# Fitting a minibinder to CutA

How does a small protein grip a surface that is part helix and part loop, with charged side chains scattered among modest hydrophobic patches? This site on the bacterial cation tolerance protein CutA poses that problem: a binder must match its shape while compensating for the water it strips from polar groups.

Target sequence: MENRPIIVFITAPSNEIGKKIATTLVEGKLAACVNILGPVSSIYAWEGKICDDEEVLLIAKSRSGLFENQLIPAVKAIHPYEIPEIIALPVAMGLNSYLDWVLRETETDITGSPGE

Starting binder, 93 residues: NGGDEVTVTFLRPIRYRDGERYQFVATIEDERGKELDILVFAEVEGGKIEFKKMLWMAGLSEEDERLIERNYDKVARVVKDFIREYRREEALR

The two are predicted to dock like this:
């Protein structure tokens, strides 16, 4: 499969949980960077009712090869929802030096020491 | 914890100049079939395996936190065994 930069959207119920997920993804090199936006209103139908929840939106910069078998399981392990929103879009274009940085920060072979 | 089951899903190795980090999802299943996931970070530096973090979802009940706590050593053992075998197989390549 092609290993290209992607944008991953993840919704979390609070800023605290959003920061936990974001830190976990960056520390594990599953994302190069995560923006946390909030508050957002999440409006959806559930059990015959319209719900309106206040949440935060994470925008993670990652690579496609990590999405299915690494990023998703890692987020699910710490996300409080049974079915969390975790979706991705390919980056169609961008500043090449930035996209190169995203790929370098999510590689298996990293310069430096573990745990820094 | 004689009735609890622990399984691991290996996510990835990350190789640094002077060490390796390994990431797993460990799933604990109690005798009733309830499952809880733990994200595990382990490092190998100088041949020594050390656990750096174990993370789980916030807001678990006291019962669920006790399930994790009573299986902590078993999770650590299963992960260490996986890392030792993984490293042995890599050394033979």
């Amino acid at each position: 499969m092609e290993n290209r930069p992607i944008i991953v959207f993840i919704t979390a119920p609070s800023n605290e949980i959003g920061k936990k997920i974001a830190t976990t993804l960056v520390e594990g090199k599953l994302a190069a960077c995560v923006n946390i936006l909030g508050p957002v209103s999440s409006i959806y139908a559930w059990e015959g009712k319209i719900c309106d929840d206040e949440e935060v939106l994470l925008i993670a910069k990652s690579r496609s090869g990590l999405f299915e078998n690494q990023l998703i399981p890692a987020v699910k392990a710490i996300h409080p929802y049974e079915i969390p929103e975790i979706i991705a879009l390919p980056v169609a274009m961008g500043l090449n030096s930035y996209l190169d940085w995203v790929l370098r920060e999510t590689e298996t072979d990293i310069t430096g020491s573990p745990g820094e | 914890n004689g009735g609890d089951e622990v399984t691991v899903t290996f996510l990835r190795p990350i190789r640094y100049r002077d060490g390796e980090r390994y990431q797993f999802v460990a799933t604990i299943e109690d005798e009733r079939g309830k499952e809880l996931d733990i994200l595990v970070f382990a490092e190998v530096e100088g041949g020594k395996i050390e656990f750096k973090k174990m993370l789980w979802m916030a807001g678990l009940s006291e019962e669920d936190e006790r399930l994790i706590e009573r299986n902590y050593d078993k999770v650590a053992r299963v992960v260490k065994d996986f890392i030792r075998e993984y490293r042995r197989e890599e050394a033979l390549r």

All structures and outcomes here are computational predictions, assessed at the interface rather than measured. Each variant makes one edit to the baseline, the best binder so far.

## Gln23Lys

Would Gln23Lys make the complex more or less stable?

Result: Far less stable, by prediction.

Gln23, on the binder's second strand, rests against target Gly28 and hydrogen-bonds to its backbone. Lysine is longer and charged, and may fit that spot poorly, though the variant yields no reliable pose to inspect.

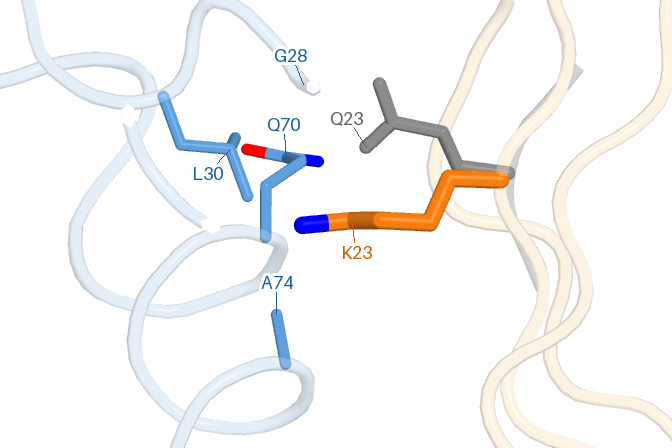
Gln23Lys overlaid on the baseline pose, with the old side chain gray, the new one orange, and target Gly28, Leu30, Gln70 and Ala74 blue. These views use one predicted model apiece and draw its polar contacts as dashes; the description keeps to bonds found in a majority of the models.

## Arg17Pro

Is the Arg17Pro variant predicted to bind more strongly?

Result: Yes, much more strongly.

This loop arginine only grazes target Ile110, Thr111 and Gly112. Proline packs against Thr111, and binder Leu39 gains contact with target Ile78, although some hydrogen bonds elsewhere disappear. Proline's ring may hold the loop in a useful shape. The edit joins the baseline.

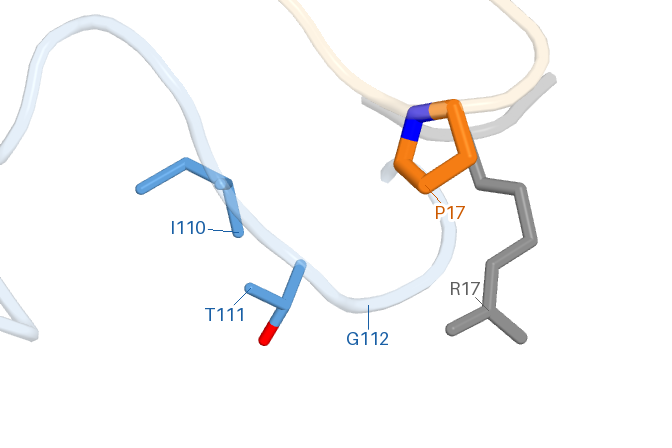
Arg17Pro beside target Ile110, Thr111 and Gly112.

## Tyr16Phe

What's the binding verdict on Tyr16Phe?

Result: Indifferent, with no real change predicted.

On the binder's first strand, either ring lies against target Ile110 and Pro114. Phenylalanine trades target Ser113 for Lys29, and the hydroxyl seems dispensable. The baseline keeps tyrosine.

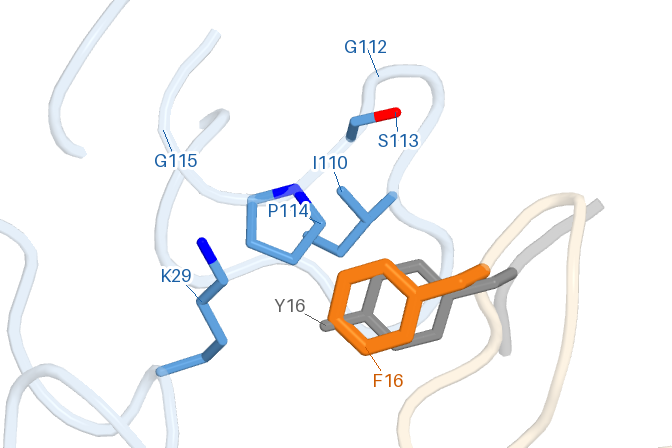
Tyr16Phe with target Lys29, Ile110, Ser113 and Pro114.

## Arg21Tyr

Is Arg21Tyr tolerated without loss of affinity?

Result: No, predicted affinity falls sharply.

Arg21, on the binder's second strand, only brushes target Glu27 and Pro114, so its contacts hardly explain the loss. The variant cannot be placed confidently; perhaps a rigid aromatic ring is awkward here.

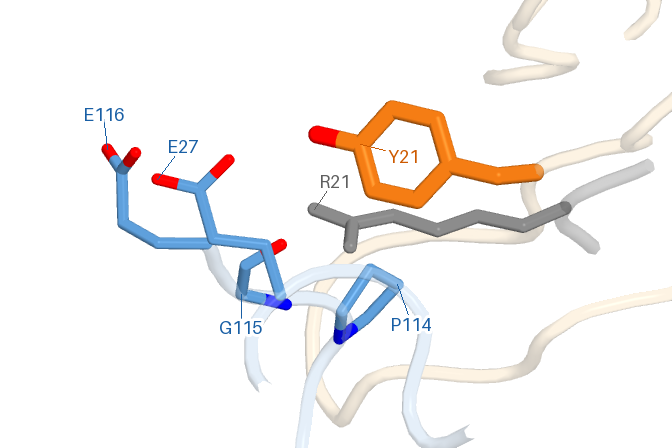
Arg21Tyr overlaid on the baseline pose near target Glu27 and Pro114.

## Arg15Ser

With Arg15Ser in the binder, would the complex be more or less stable?

Result: Much less stable, as modelled.

Serine preserves this first-strand position's backbone hydrogen bonds to target Thr108 and Ile110, but loses the salt bridge to Asp109. That loss probably contributes, along with reduced packing by binder Val25 and Met57.

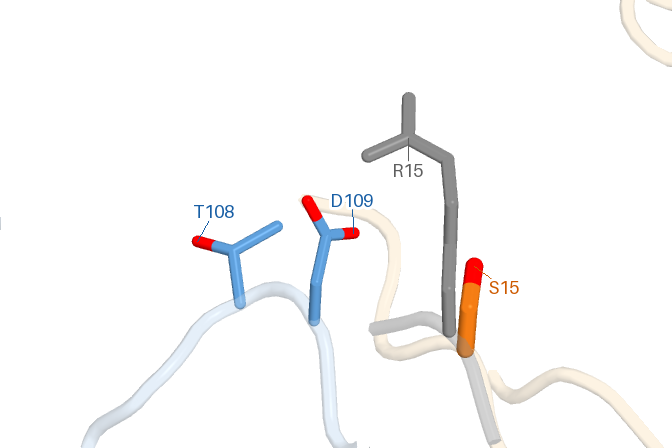
Arg15Ser beside target Thr108 and Asp109.

## Pro13Gln

Is the Pro13Gln variant expected to bind more strongly?

Result: Yes, the prediction is stronger binding.

Both residues merely skim target Thr108, so contacts don't explain the gain. Glutamine restores a backbone NH and may let the binder's first strand settle more naturally. The edit is carried forward.

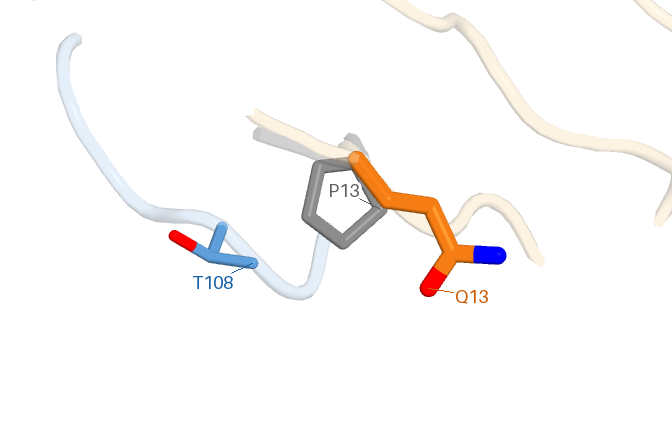
Pro13Gln near target Thr108.

## Pro17Asn

What's the verdict on Pro17Asn?

Result: Unfavorable, with far weaker binding predicted.

The edit removes the proline lying against target Thr111, and no dependable pose emerges. Asparagine, like the original arginine, allows more backbone freedom, consistent with this loop benefiting from restraint.

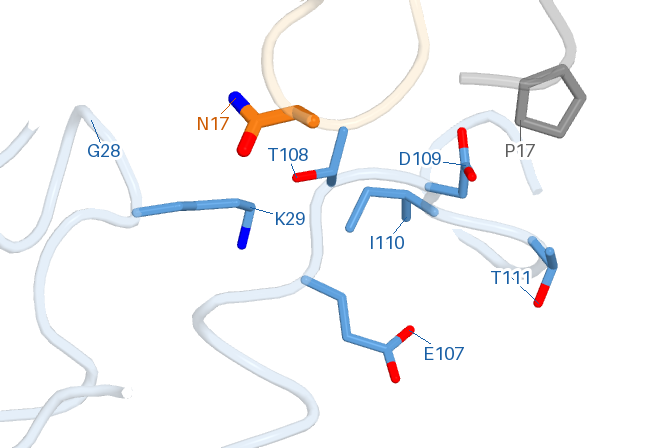
Pro17Asn overlaid on the baseline pose near target Asp109, Ile110 and Thr111.

## Arg12Val

Can the binder take Arg12Val without losing affinity?

Result: No, the computed loss is large.

From the binder's first strand, Arg12 hydrogen-bonds to the backbones of target Gly28, Lys29, Thr106 and Glu107 while packing against Leu66 and Gln70. Valine has neither the reach nor the side-chain donors, which likely explains why the variant finds no convincing placement.

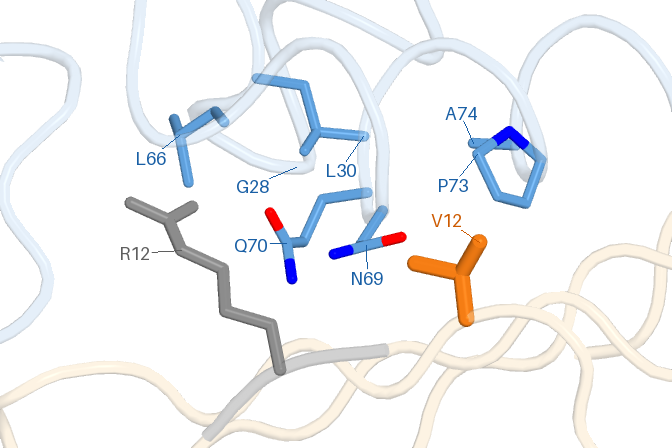
Arg12Val overlaid on the baseline pose near target Gly28, Leu66 and Gln70.

## Phe41Asn

Would Phe41Asn leave the complex more or less stable?

Result: Far less stable, according to the prediction.

Phe41, on the binder's third strand, covers target Thr24 and Gly28. Glycine leaves room for a flat ring to approach closely, and small, polar asparagine probably cannot supply that cover. The variant's pose is uncertain.

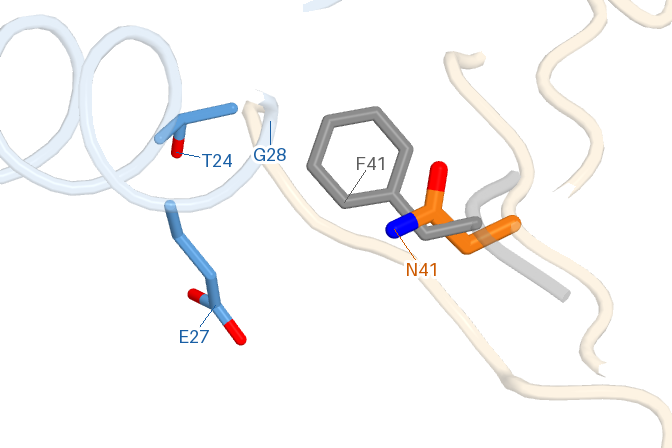
Phe41Asn overlaid on the baseline pose near target Thr24, Glu27 and Gly28.

## Asp18His

Is the Asp18His variant predicted to bind more strongly?

Result: No, it is expected to bind more weakly.

Neither loop residue keeps steady contact with the target. Elsewhere, binder Met57 shifts from target Ile78 to His79, but the contacts offer no clear cause.

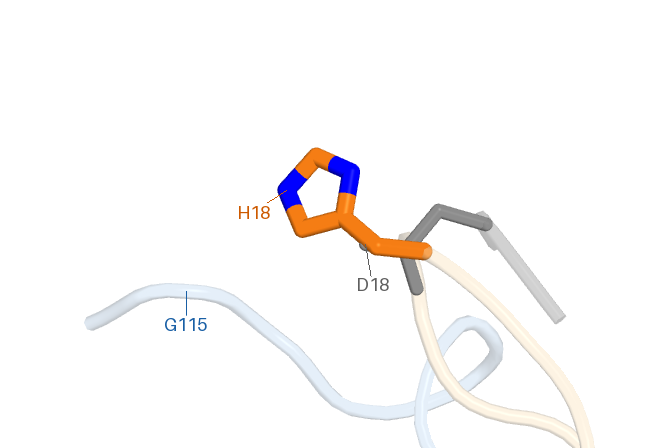
Asp18His near target Gly115.

## Arg21Glu

What's the binding verdict on Arg21Glu?

Result: Favorable, with stronger binding predicted.

Arginine grazes target Glu27, and glutamate grazes Gly28. The benefit may be indirect: binder Lys52 gains a hydrogen bond to the backbone of target Glu27, and binder Arg15 now packs against target Asp109. Given the tyrosine result, simply removing arginine seems insufficient. Glu21 enters the baseline.

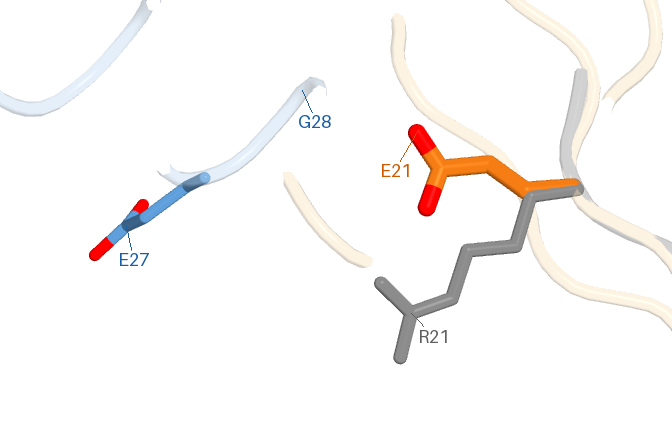
Arg21Glu beside target Glu27 and Gly28.

## Gln13Arg

Is Gln13Arg tolerated without loss of affinity?

Result: Yes, predicted affinity is about unchanged.

Arginine, like glutamine, scarcely reaches target Thr108. This fits the idea that the earlier gain came from removing proline. Gln13 stays.

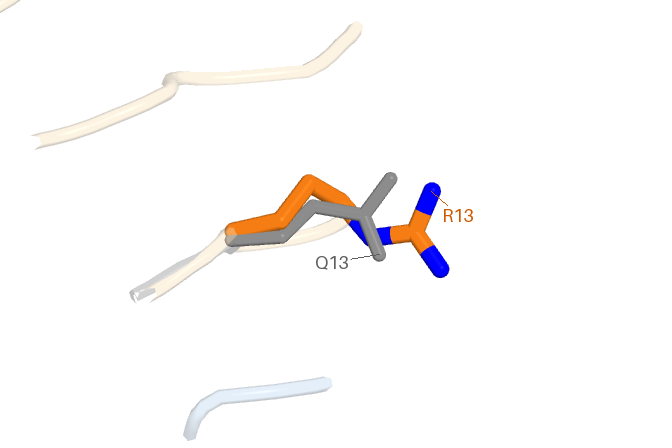
Gln13Arg, with no target residue close enough to draw.

## Gln23Tyr

If Gln23Tyr goes in, is the complex more or less stable?

Result: Much less stable, as computed.

Tyrosine packs against target Gly28, but its hydrogen bond goes to the backbone of Glu27 instead. Binder Arg12 loses its contacts with target Gly28 and Gln70, and binder Arg15 its packing on target Asp109. The bulky ring may disturb these anchors more than extra packing by binder Leu11 can repay.

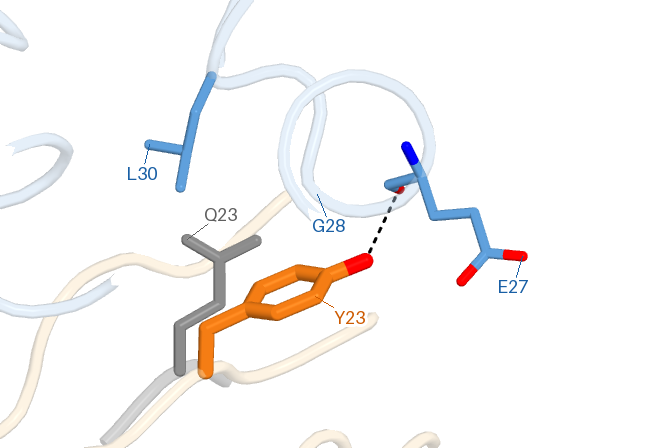
Gln23Tyr with target Glu27, Gly28 and Leu30.

## Gln23Leu

Is the Gln23Leu variant expected to bind more strongly?

Result: No, modelled binding is weaker.

Leucine meets target Leu30, but its side chain cannot hydrogen-bond to Gly28. Binder Arg12 and Arg15 lose the same contacts as with tyrosine. Hydrophobic packing seems a poor trade for glutamine's amide.

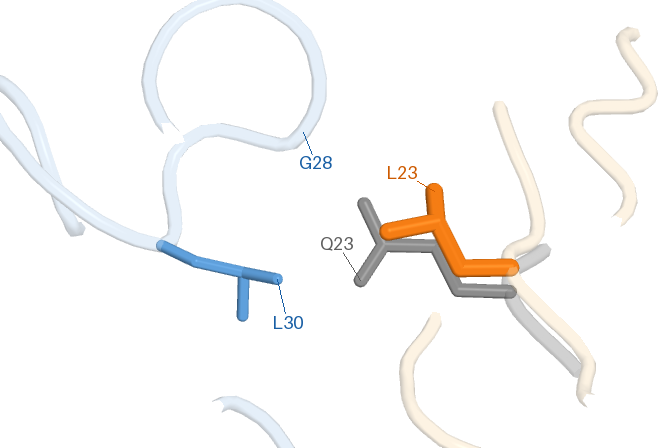
Gln23Leu beside target Gly28 and Leu30.

## Arg15Tyr

What's the verdict on Arg15Tyr?

Result: Unfavorable, with much weaker binding expected.

Binder Arg15 pairs its backbone with target Thr108 and Ile110 and leans on Asp109. Tyrosine gives no trustworthy pose. Together with serine, it suggests that a long, positive side chain suits this acidic neighbor.

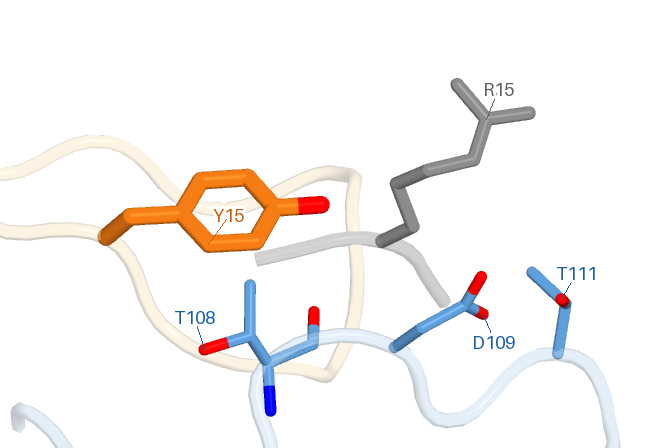
Arg15Tyr overlaid on the baseline pose near target Thr108, Asp109 and Thr111.

## Arg12Ala

Does affinity hold up with Arg12Ala?

Result: No, it is predicted to drop steeply.

A methyl group cannot replace arginine's hydrogen bonds to the target loops around Gly28 and Thr108, and the pose is unresolved. As with valine, the likely cost is losing a bridge between those loops.

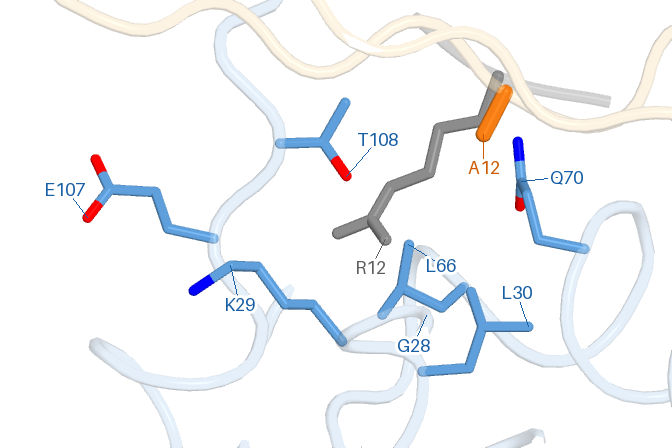
Arg12Ala overlaid on the baseline pose near target Gly28, Lys29, Glu107 and Thr108.

## Lys52His

Would Lys52His make the complex more or less stable?

Result: About equally stable, by prediction.

On the binder's fourth strand, histidine gives up lysine's hydrogen bond to the backbone of target Glu27 and makes no lasting contact. That bond seems to matter little, so it probably doesn't explain the Arg21Glu gain by itself. Lys52 stays.

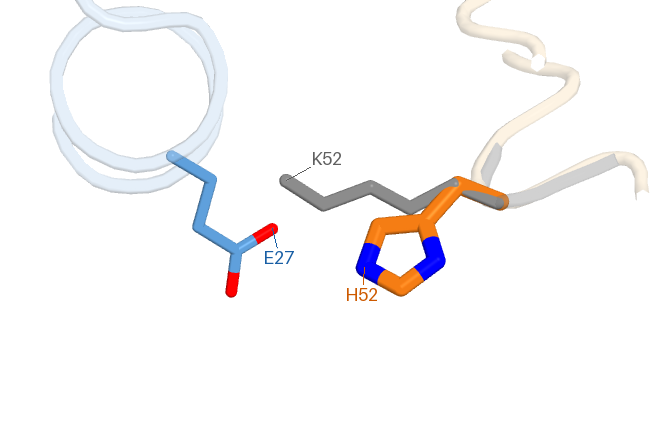
Lys52His near target Glu27.

## The final design: Pro13Gln, Arg17Pro and Arg21Glu

The best design carries these three edits. It is predicted to bind far better than the start, with a confidently modelled interface.

Final sequence: NGGDEVTVTFLRQIRYPDGEEYQFVATIEDERGKELDILVFAEVEGGKIEFKKMLWMAGLSEEDERLIERNYDKVARVVKDFIREYRREEALR

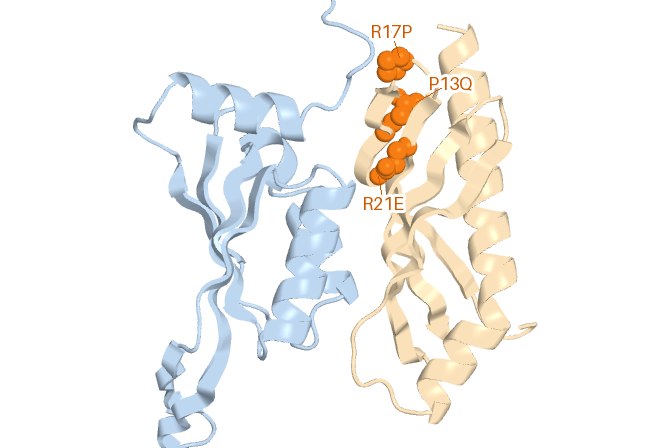
The final complex, with the target pale blue, the binder pale orange, and side chains that differ from the start as orange spheres.

## What CutA wants from a binder

The predictions favor polar side chains that reach the target's backbone: binder Arg12 bridging the loops around target Gly28 and Glu107, and binder Gln23 offering its amide to Gly28. Binder Arg15 adds backbone pairing with target Thr108 and Ile110, plus a positive charge beside Asp109.

They also favor aromatic cover, with binder Phe41 over target Thr24 and Gly28, and tyrosine or phenylalanine at binder position 16 against target Ile110. Binder Val25, Leu39 and Met57 pack along the target's Pro73 to Pro80 stretch, though no variant tests them.

At the binder's periphery, the preferences are proline at 17, glutamine or arginine over proline at 13, aspartate over histidine at 18, and glutamate at 21, so even positions with little contact deserve attention. The predictions argue against shortening Arg12, replacing Arg15 or Gln23, making position 41 small and polar, loosening the loop at 17, or putting tyrosine at 21.